Shaping a minibinder for a Pelagicoccus DUF4174 protein

How does a small helical protein hold on to a surface that is oily in one place and charged right beside it? On this DUF4174 domain-containing protein from Pelagicoccus, a helix mixes glutamates with leucines and a tryptophan, while nearby loops offer bare backbone. Covering the oily parts is useful, but polar groups that lose their water need new partners.

The target: MFFASNTVWGQDSVQMGTQSHRLLAYVVSSEDEREALEATLESWEGELVDRDILLVSLGEIVLDTPYGISLSAEEKELWRTLWQLPLGESRFVLVGKDGGAKAFQRSGLDLPLFFELIDSMPMRIAEMKAKSPTANSH

The starting binder, 70 residues long: MSEFERFMRRVERLIRRRKAEYEAAKAAGDEAAEQEERAYRALIQLYRAALRRMPDYTPSDDDELERLLS

Predicted structure:
């Protein structure tokens, strides 16, 4: 069954589906915070790649990273509006492959906590089983 | 039109714009095509997140959309 009001949402013009990446959306409010975040991401690069995580700035300060997503100011404003994120404070949002905001952090990013959360999700568990020879029936 | 519907229309417009930019970059062999695709797919994730905040949203709405798009 389709959504009750396809014409209201313009469904023909929008493609919906499970995305291939998780997002770490961020707002940092100072150069010091940018530097700290970059160092943290470098320390955890392998874990971020293993979980298909890309970085997306929703603020004016943008990290220099090959794992980034570049959004326009209008696009950033829409995401900030959706999640009620202020520009003057540090915020971090874990976004699942299904588009859902899974967790929020304010100050001092704790990536291991996000990794634990991801590792508990059914989609992630299925991903890990698909990569293991002992999980497959051949 | 409600504030929520207006928000969704803005997201749809931006998705259409990004899709066109991605397709043009891909056809031209432009190195920007990967970044355009990333932005396009991120906006789709935003659209799905916003759908879950609909007043009439049910969990089956996500399942039906995924089946439609798969």
């Amino acid at each position: 069954m389709f959504f009750a009001s396809n014409t209201v949402w313009g469904q023909d013009s929008v493609q919906m589906g499970t995305q291939s990446h998780r997002l770490l959306a961020y707002v940092v409010s100072s150069e010091d915070e940018r530097e700290a975040l970059e160092a943290t991401l470098e320390s955890w690069e392998g874990e971020l790649v293993d979980r298909d995580i890309l970085l997306v700035s929703l603020g004016e300060i943008v990290l220099d990273t090959p794992y980034g997503i570049s959004l326009s100011a209008e696009e950033k404003e829409l995401w900030r509006t959706l999640w009620q994120l202020p520009l003057g404070e540090s915020r971090f949002v874990l976004v699942g492959k299904d588009g859902g905001a899974k967790a929020f952090q304010r100050s001092g990013l704790d990536l291991p906590l996000f990794f634990e959360l991801i590792d508990s999700m059914p989609m992630r568990i299925a991903e890990m089983k698909a990569k293991s020879p002992t999980a497959n029936s051949h | 039109m409600s504030e929520f519907e207006r928000f969704m229309r803005r997201v749809e417009r931006l998705i259409r714009r990004r899709k066109a930019e991605y397709e043009a970059a891909k056809a031209a062999g432009d190195e920007a095509a990967e970044q355009e695709e990333r932005a396009y797919r991120a906006l789709i994730q935003l659209y799905r997140a916003a759908l879950r905040r609909m007043p009439d949203y049910t969990p089956s709405d996500d399942d039906e959309l995924e089946r439609l798009l798969s």

The binder's first helix lies against the target's Glu74, Glu75, Glu77 and Leu78. Its second runs from the target's Pro66–Ile69 loop, past Trp79 and Leu82, to Asp98. Every structure and binding change here is a model's prediction, and none is measured. All swaps are in the binder, and each mutant is built on and compared with the running best, whose sequence changes only when a mutant beats it.

1. p.Arg10Phe/p.Gln35Val is predicted to weaken binding sharply. In the binder's first helix, Arg10 forms salt bridges with the target's Glu74 and Glu77. Phenylalanine still lies against Glu74 and Leu78 but cannot pair with a charge. In the second helix, valine gives up Gln35's hydrogen bond to the target's Gly68 backbone. Either loss could explain the drop.

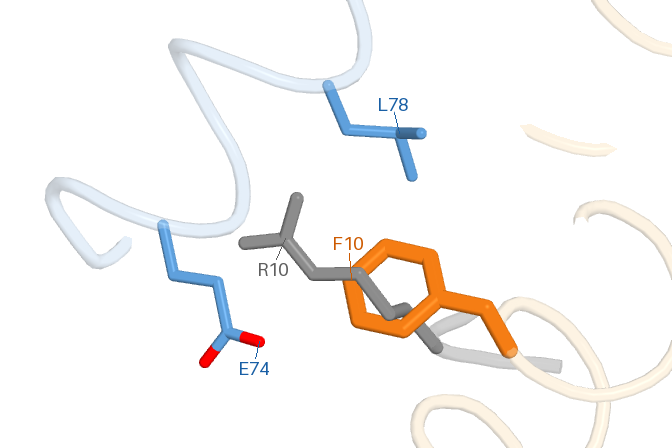
p.Arg10Phe by the target's Glu74 and Leu78, with the old binder overlaid on the new pose; in close-ups, old side chains are gray, new ones orange and target residues blue. Only one of the repeated predictions is pictured each time, with dashes for its possible hydrogen bonds; only those that persist from model to model count as bonds in the text.

2. p.Phe7Pro/p.Leu46Phe scores far below the running best. Proline removes Phe7's contact with the target's Leu78 and Thr81, and tends to disrupt helices. In the binder's second helix, Leu46 rests on the target's Trp79 and Leu82; the larger ring leaves Leu82 for Leu23, Trp83 and Val95. The binder moves, and the new contacts evidently do not make up for the losses.

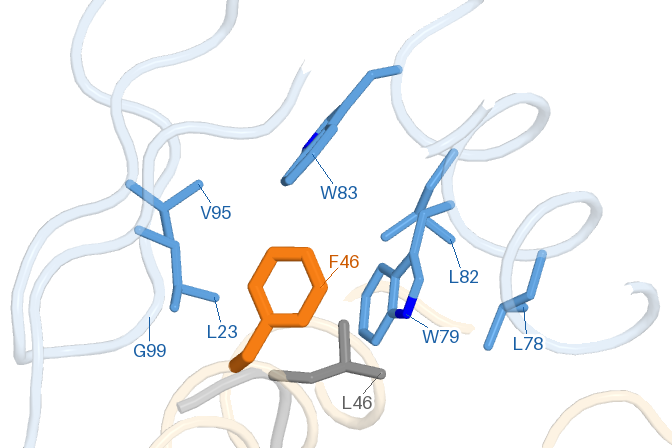
p.Leu46Phe among target residues including Leu23, Trp79, Leu82 and Trp83.

3. p.Ala42Leu/p.Tyr47Val leaves predicted binding about level. Leucine keeps Ala42's contact with the target's Ile69 and adds Leu23, while valine reaches Trp79, where Tyr47 had no lasting contact. However, the binder's Arg38 loses its hydrogen bonds to the target's Pro66 and Gly68 backbone. Gains and losses may cancel, and neither swap is kept.

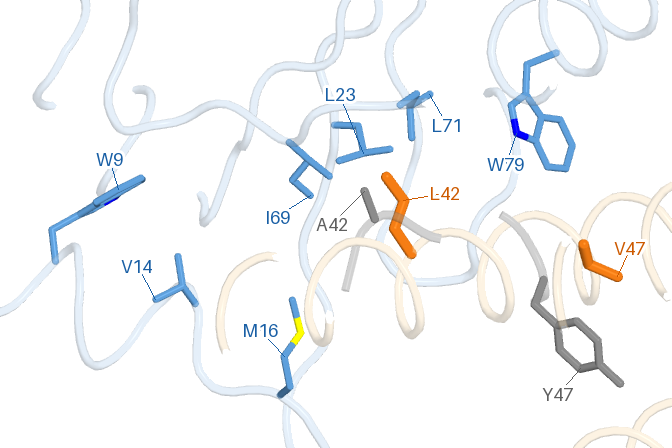
p.Ala42Leu/p.Tyr47Val near the target's Leu23, Ile69 and Trp79.

4. p.Arg17Tyr/p.Arg53Met is predicted to weaken binding. Binder position 17 has no stable contact before or after. Arg53, late in the second helix, leans on the target's Leu82 and hydrogen-bonds to its backbone. Methionine cannot donate that bond and meets the target's Leu87 and Ala101 instead. The binder's Arg38 also loses its loop bonds, so the cost may be spread along the helix.

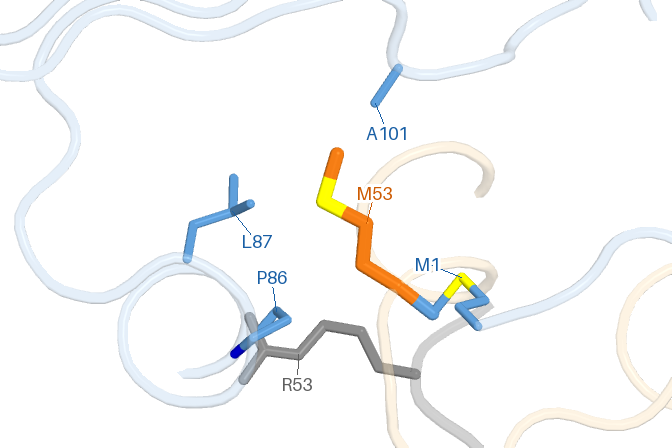
p.Arg53Met near the target's Leu87 and Ala101, with the old binder overlaid on the new pose.

5. p.Phe4Trp/p.Arg9Ser scores about even with the running best. Neither original residue, early in the binder's first helix, holds the target. Tryptophan just grazes the target's Leu82 and serine finds no partner, which fits the flat result. The starting design stays.

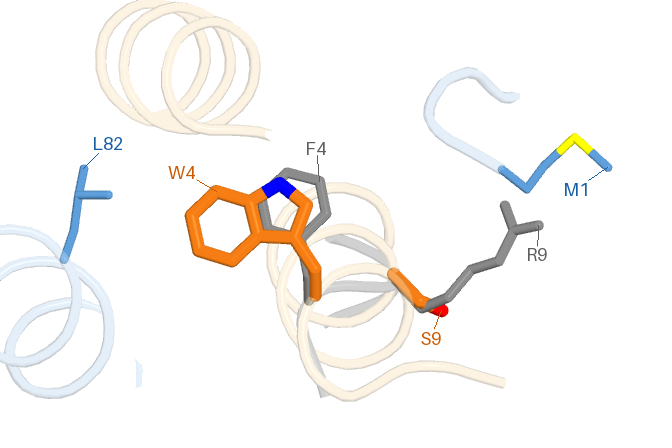
p.Phe4Trp/p.Arg9Ser with the target's Met1 and Leu82, the old binder overlaid on the new pose.

6. With p.Arg10Phe/p.Leu69Ser, predicted binding weakens greatly, and the model cannot place the binder reliably. Phenylalanine again removes the charge that pairs with the target's Glu74 and Glu77. The binder's Leu69, in its third helix, only brushes the target's Met16, though serine there might also loosen the binder's fold.

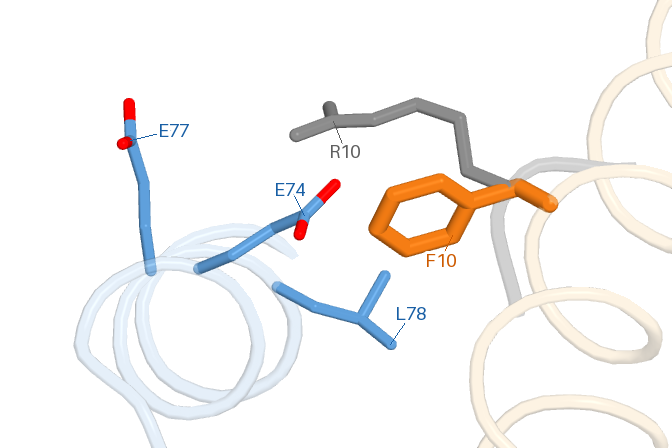
p.Arg10Phe beside the target's Glu74, Glu77 and Leu78.

7. p.Leu43Tyr/p.Leu69Val also scores far below the running best, with no trustworthy docked structure. The binder's Leu43 sits against the target's Glu75, where a tyrosine ring may be too bulky. This is only a guess, since this mutant and the previous one both replace the binder's Leu69.

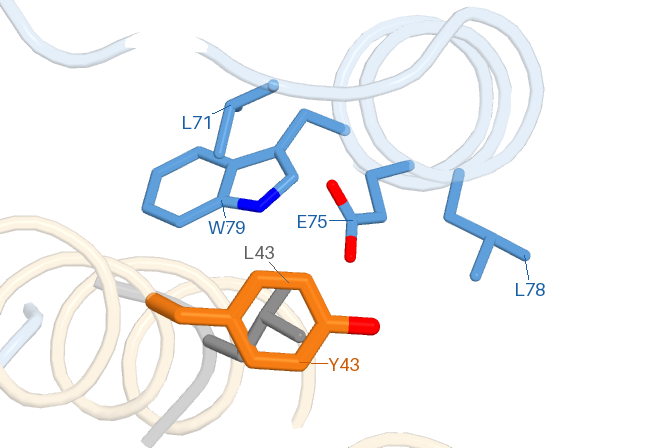
p.Leu43Tyr overlaid on the earlier design's pose, near the target's Leu71, Glu75, Leu78 and Trp79.

8. p.Val11Ile/p.Gln45Ala is predicted to strengthen binding. Binder position 11 skims the target's Leu78 with either side chain. Gln45 contacts the target's Gln19, Leu23 and Gly99 and hydrogen-bonds to the His21 and Gly96 backbone; alanine only lightly meets Gln19, Trp79 and Gly99. As the binder resettles, its Leu46 gains the target's Leu78. A small, helix-friendly residue may allow a better fit, though isoleucine could contribute too. Both swaps enter the running best.

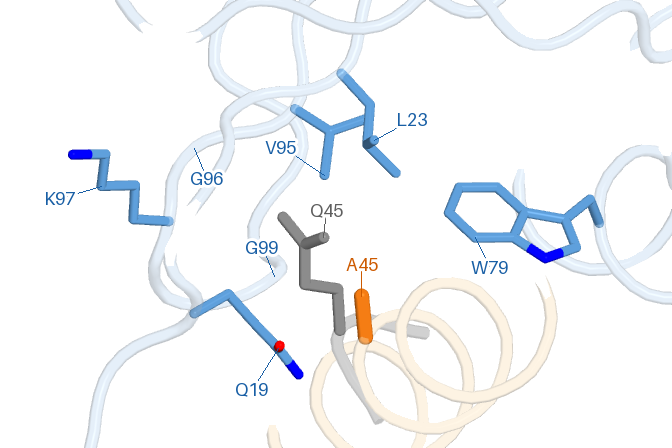
p.Gln45Ala among target residues including Gln19, Leu23, Trp79 and Gly99.

9. p.Leu46Gln/p.Asp63Glu falls far below the new running best in score. The binder's Leu46 now spans the target's Leu78, Trp79 and Leu82. Glutamine keeps only Trp79 of these, and adds a hydrogen bond to the Gly99 backbone. Position 63, in the binder's third helix, stays out of the interface, so the lost hydrophobic fit is the likelier cause.

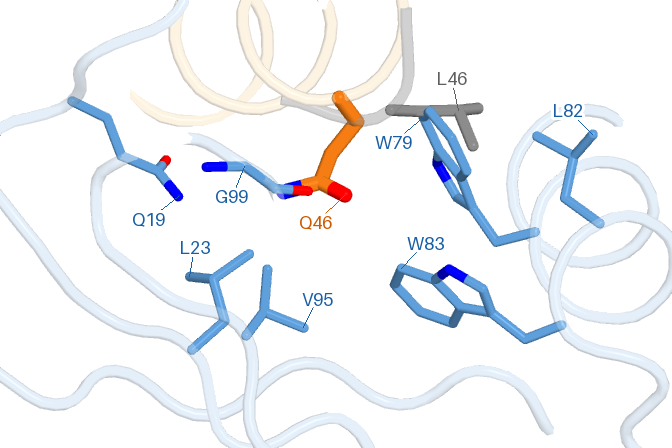
p.Leu46Gln near the target's Trp79, Leu82 and Gly99.

10. p.Arg48Leu/p.Arg52Leu makes little difference to predicted binding. The binder's Arg48 has only glancing contact with the target's Gly17, Gln19 and Asp98, and leucine does much the same. Replacing Arg52 removes a salt bridge to Asp98 and leaves a faint contact with the target's Gly100. That bridge appears dispensable, perhaps because water competes for it. The arginines remain.

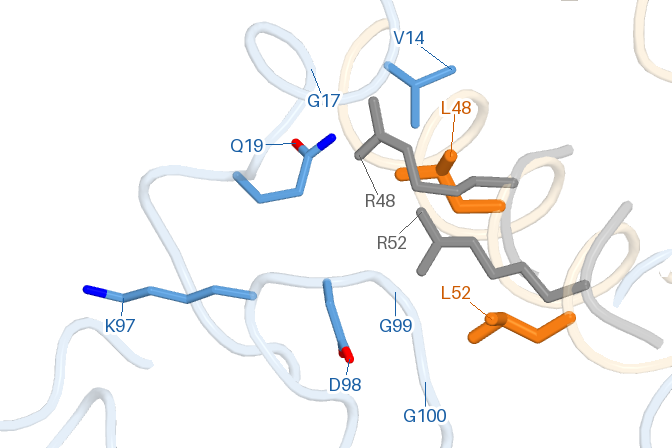
p.Arg48Leu/p.Arg52Leu near the target's Gly17, Gln19, Asp98 and Gly100.

11. p.Ala49Arg/p.Glu66Met is predicted to weaken binding substantially. The binder's Ala49 sits lightly by the target's Leu82 and Gly99. Arginine gains a salt bridge to Asp98 but comes close to the target's positive Lys102, and the binder shifts, pulling its Phe7 off Thr81 and its Arg38 off Gly68 and Ile69. Binder position 66 makes no lasting contact either way, so bulk or repulsion at 49 is the more plausible cause.

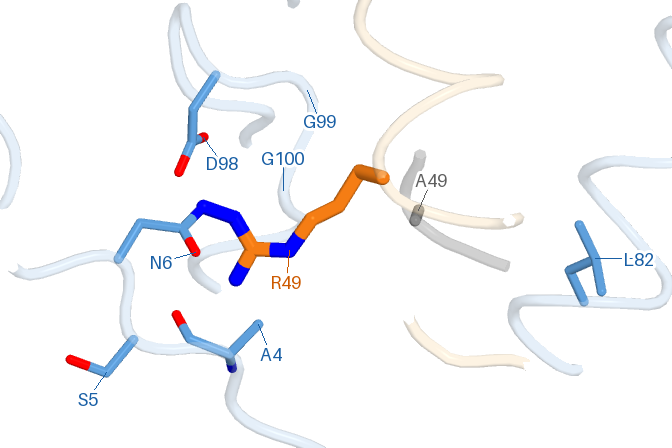
p.Ala49Arg beside the target's Leu82, Asp98, Gly99 and Gly100.

12. p.Glu37Phe/p.Arg38Asp scores well below the running best, a large drop. The binder's Arg38 lies along the target's Leu54 and Ile69 and hydrogen-bonds to the Pro66 and Gly68 backbone. Short, negative aspartate cannot donate to backbone carbonyls and retains only Ile69. Neither residue at binder position 37 engages the target, which points toward the lost arginine.

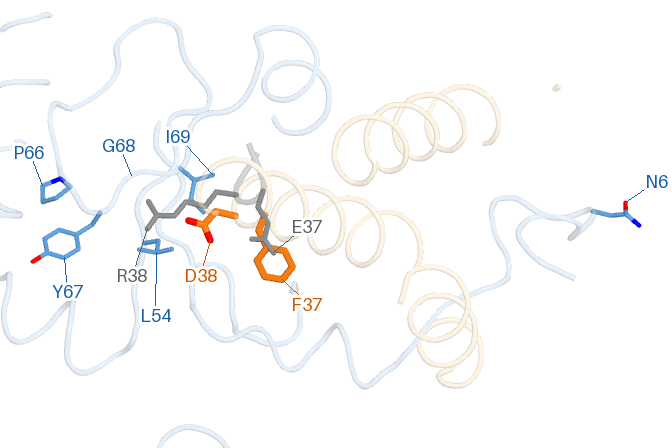
p.Glu37Phe/p.Arg38Asp by the target's Leu54 and its Pro66–Ile69 loop.

13. For p.Leu46Ile/p.Ala49Asn, the model predicts much weaker binding. Isoleucine keeps the target's Trp79 but trades Leu78 and Leu82 for Trp83 and Val95, while asparagine settles against Gly99. Isoleucine is as oily as leucine but branches nearer the backbone, so shape may matter at binder position 46. Enlarging Ala49 could also be responsible.

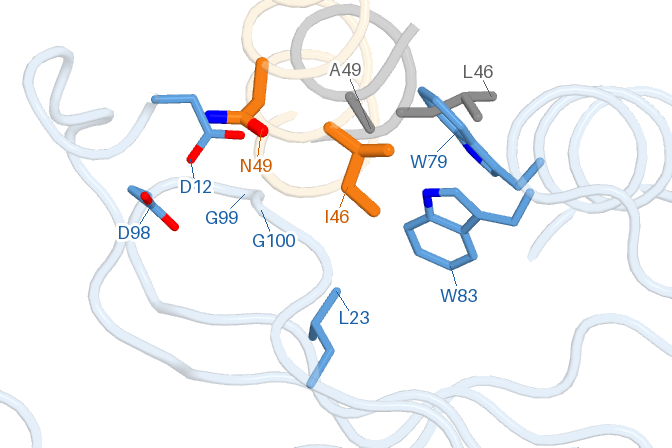
p.Leu46Ile/p.Ala49Asn near the target's Trp79, Trp83 and Gly99.

14. p.Ala42Gln/p.Leu46Lys scores far below the running best, and its placement is too uncertain to read contacts from. The original residues cover the target's Ile69, Leu78, Trp79 and Leu82. Putting an amide and a positive charge against those nonpolar side chains probably costs hydration with little in return.

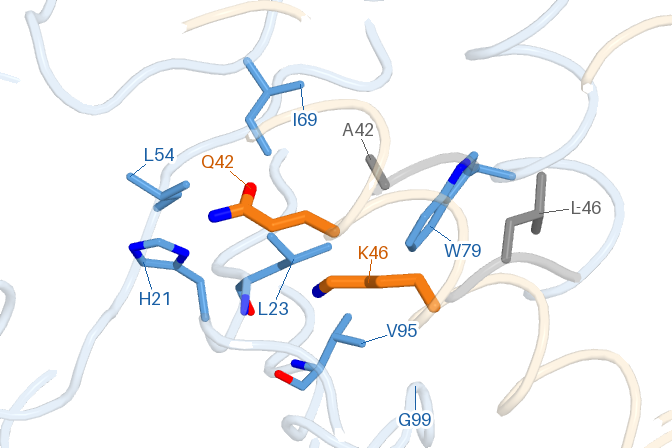
p.Ala42Gln/p.Leu46Lys overlaid on the earlier design's pose, near the target's Leu23, Ile69 and Trp79.

15. p.Gln35Ala/p.Ile44Tyr is predicted to weaken binding heavily. Alanine cannot make Gln35's hydrogen bond to the target's Gly68 backbone, and the binder's Arg38 lets go of Gly68 too. Tyrosine, like Ile44, merely brushes the target's Gln19. The looser hold on the loop is the apparent cost.

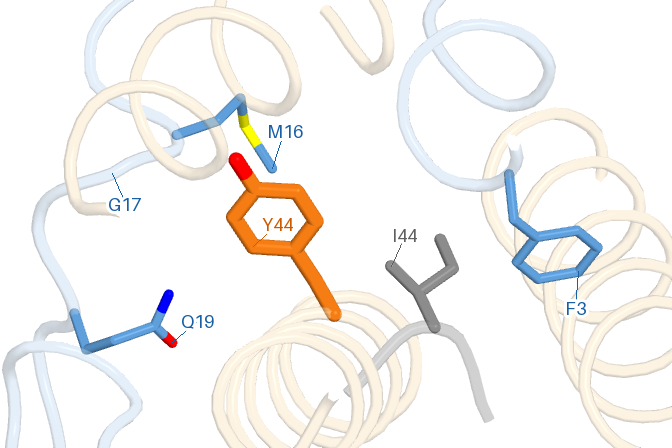
p.Ile44Tyr near the target's Met16, Gly17 and Gln19.

16. p.Ala50Gly/p.Met54Phe scores above the running best. Glycine, like Ala50, only grazes the target's Leu82. In the loop after the binder's second helix, phenylalanine adds a light touch on Leu82 that Met54 lacked, while the binder shifts and its Leu14 leaves the target's Glu75. Glycine might make room for the ring, but these small changes do not really explain the gain. Both swaps are carried forward.

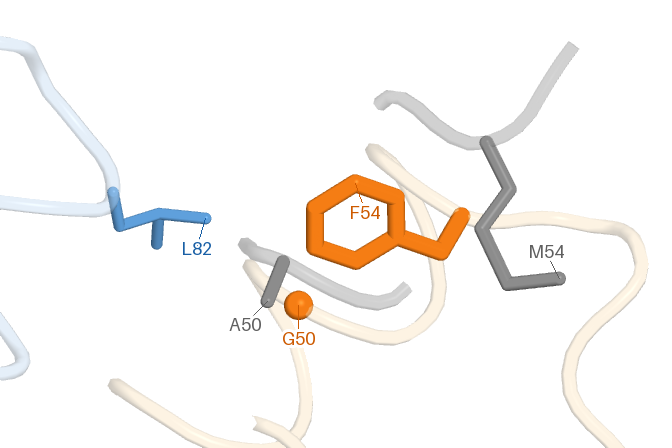
p.Ala50Gly/p.Met54Phe beside the target's Leu82.

17. p.Arg18Lys/p.Gln35Met is predicted to weaken binding by a wide margin. Lysine preserves Arg18's salt bridge to the target's Glu75. Methionine drops Gln35's hydrogen bond and only skims the target's Gly68, Ile69 and Ser70. The binder's Arg13 also loses a salt bridge to the target's Glu74. Earlier results at position 35 cast suspicion on methionine, without clearing lysine.

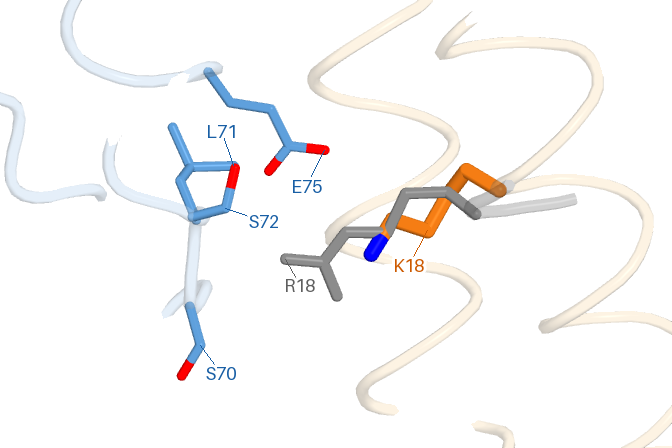
p.Arg18Lys near the target's Ser70, Leu71, Ser72 and Glu75.

18. p.Arg38Ile/p.Arg53Lys lands far below the running best in score. Lysine keeps Arg53's contact with the target's Leu82 and adds a hydrogen bond to its backbone. Isoleucine retains the target's Leu54 and Ile69 and reaches His21, but cannot bond to the Pro66 and Gly68 backbone. Nonpolar contact alone seems a poor substitute for the binder's Arg38.

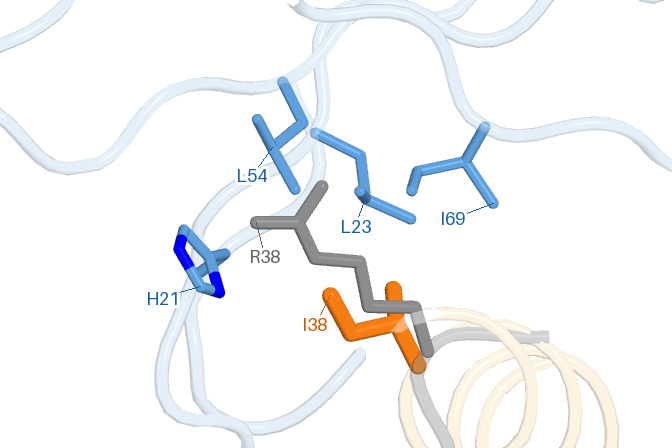
p.Arg38Ile near the target's His21, Leu23, Leu54 and Ile69, with the old binder overlaid on the new pose.

19. p.Gln35Arg/p.Ala42Ile is predicted to weaken binding severely. Isoleucine extends Ala42's contact with the target's Ile69 to Leu23, Leu71 and Trp79. Yet arginine finds no lasting partner in place of Gln35's bond to the target's Gly68, and the binder's Arg38 loses its backbone bonds as well. Leucine at 42 was tolerated in mutant 3, so the loss of Gln35 or isoleucine's branching is more suspect than size alone.

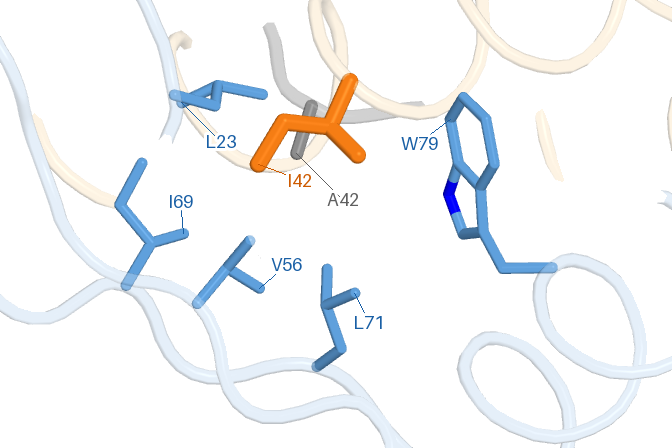
p.Ala42Ile among the target's Leu23, Ile69, Leu71 and Trp79.

The best design overall is mutant 16, carrying p.Val11Ile/p.Gln45Ala/p.Ala50Gly/p.Met54Phe. It scores far above the start, and its interface is predicted with confidence.

Its sequence: MSEFERFMRRIERLIRRRKAEYEAAKAAGDEAAEQEERAYRALIALYRAGLRRFPDYTPSDDDELERLLS

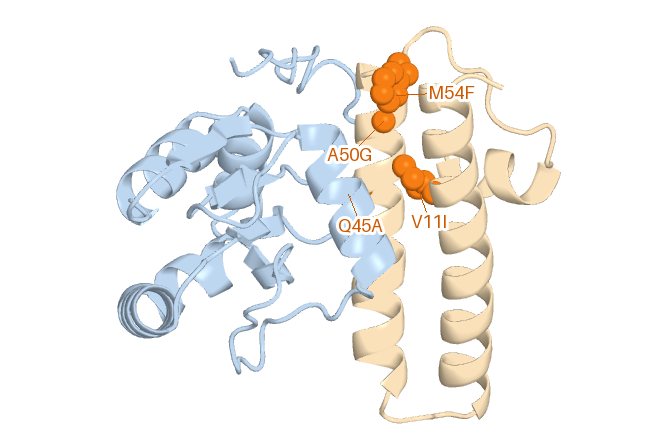
The final complex, with the target pale blue, the binder pale orange and side chains that differ from the start as orange spheres.

What does this target want? Swaps always came in pairs, so single positions are judged by inference. At the center, the predictions favor leucine at binder position 46, against the target's Leu78, Trp79 and Leu82, with the binder's Phe7 covering the same helix. Every mutant replacing Leu46, whether with an aromatic, differently branched, polar or charged residue, scores far lower.

Around that center, the predictions favor matched polar groups. The binder's Gln35 and Arg38 supply hydrogen bonds to the backbone of the target's Pro66–Gly68 loop, and every mutant replacing either does badly, although mutant 3 shows that losing Arg38's bonds can be offset. Arginines at binder positions 10, 13 and 18 meet the target's glutamates, with the best evidence for Arg10. Charge facing the target's Asp98 seems optional.

Along the second helix, the model prefers small side chains at binder positions 45 and 49, accepts alanine or leucine at 42, and favors Gly50 together with Phe54 near the target's Leu82. It argues against proline in the first helix, polar groups on the oily patch, and extra nonpolar contact bought at the price of the hold on the loop.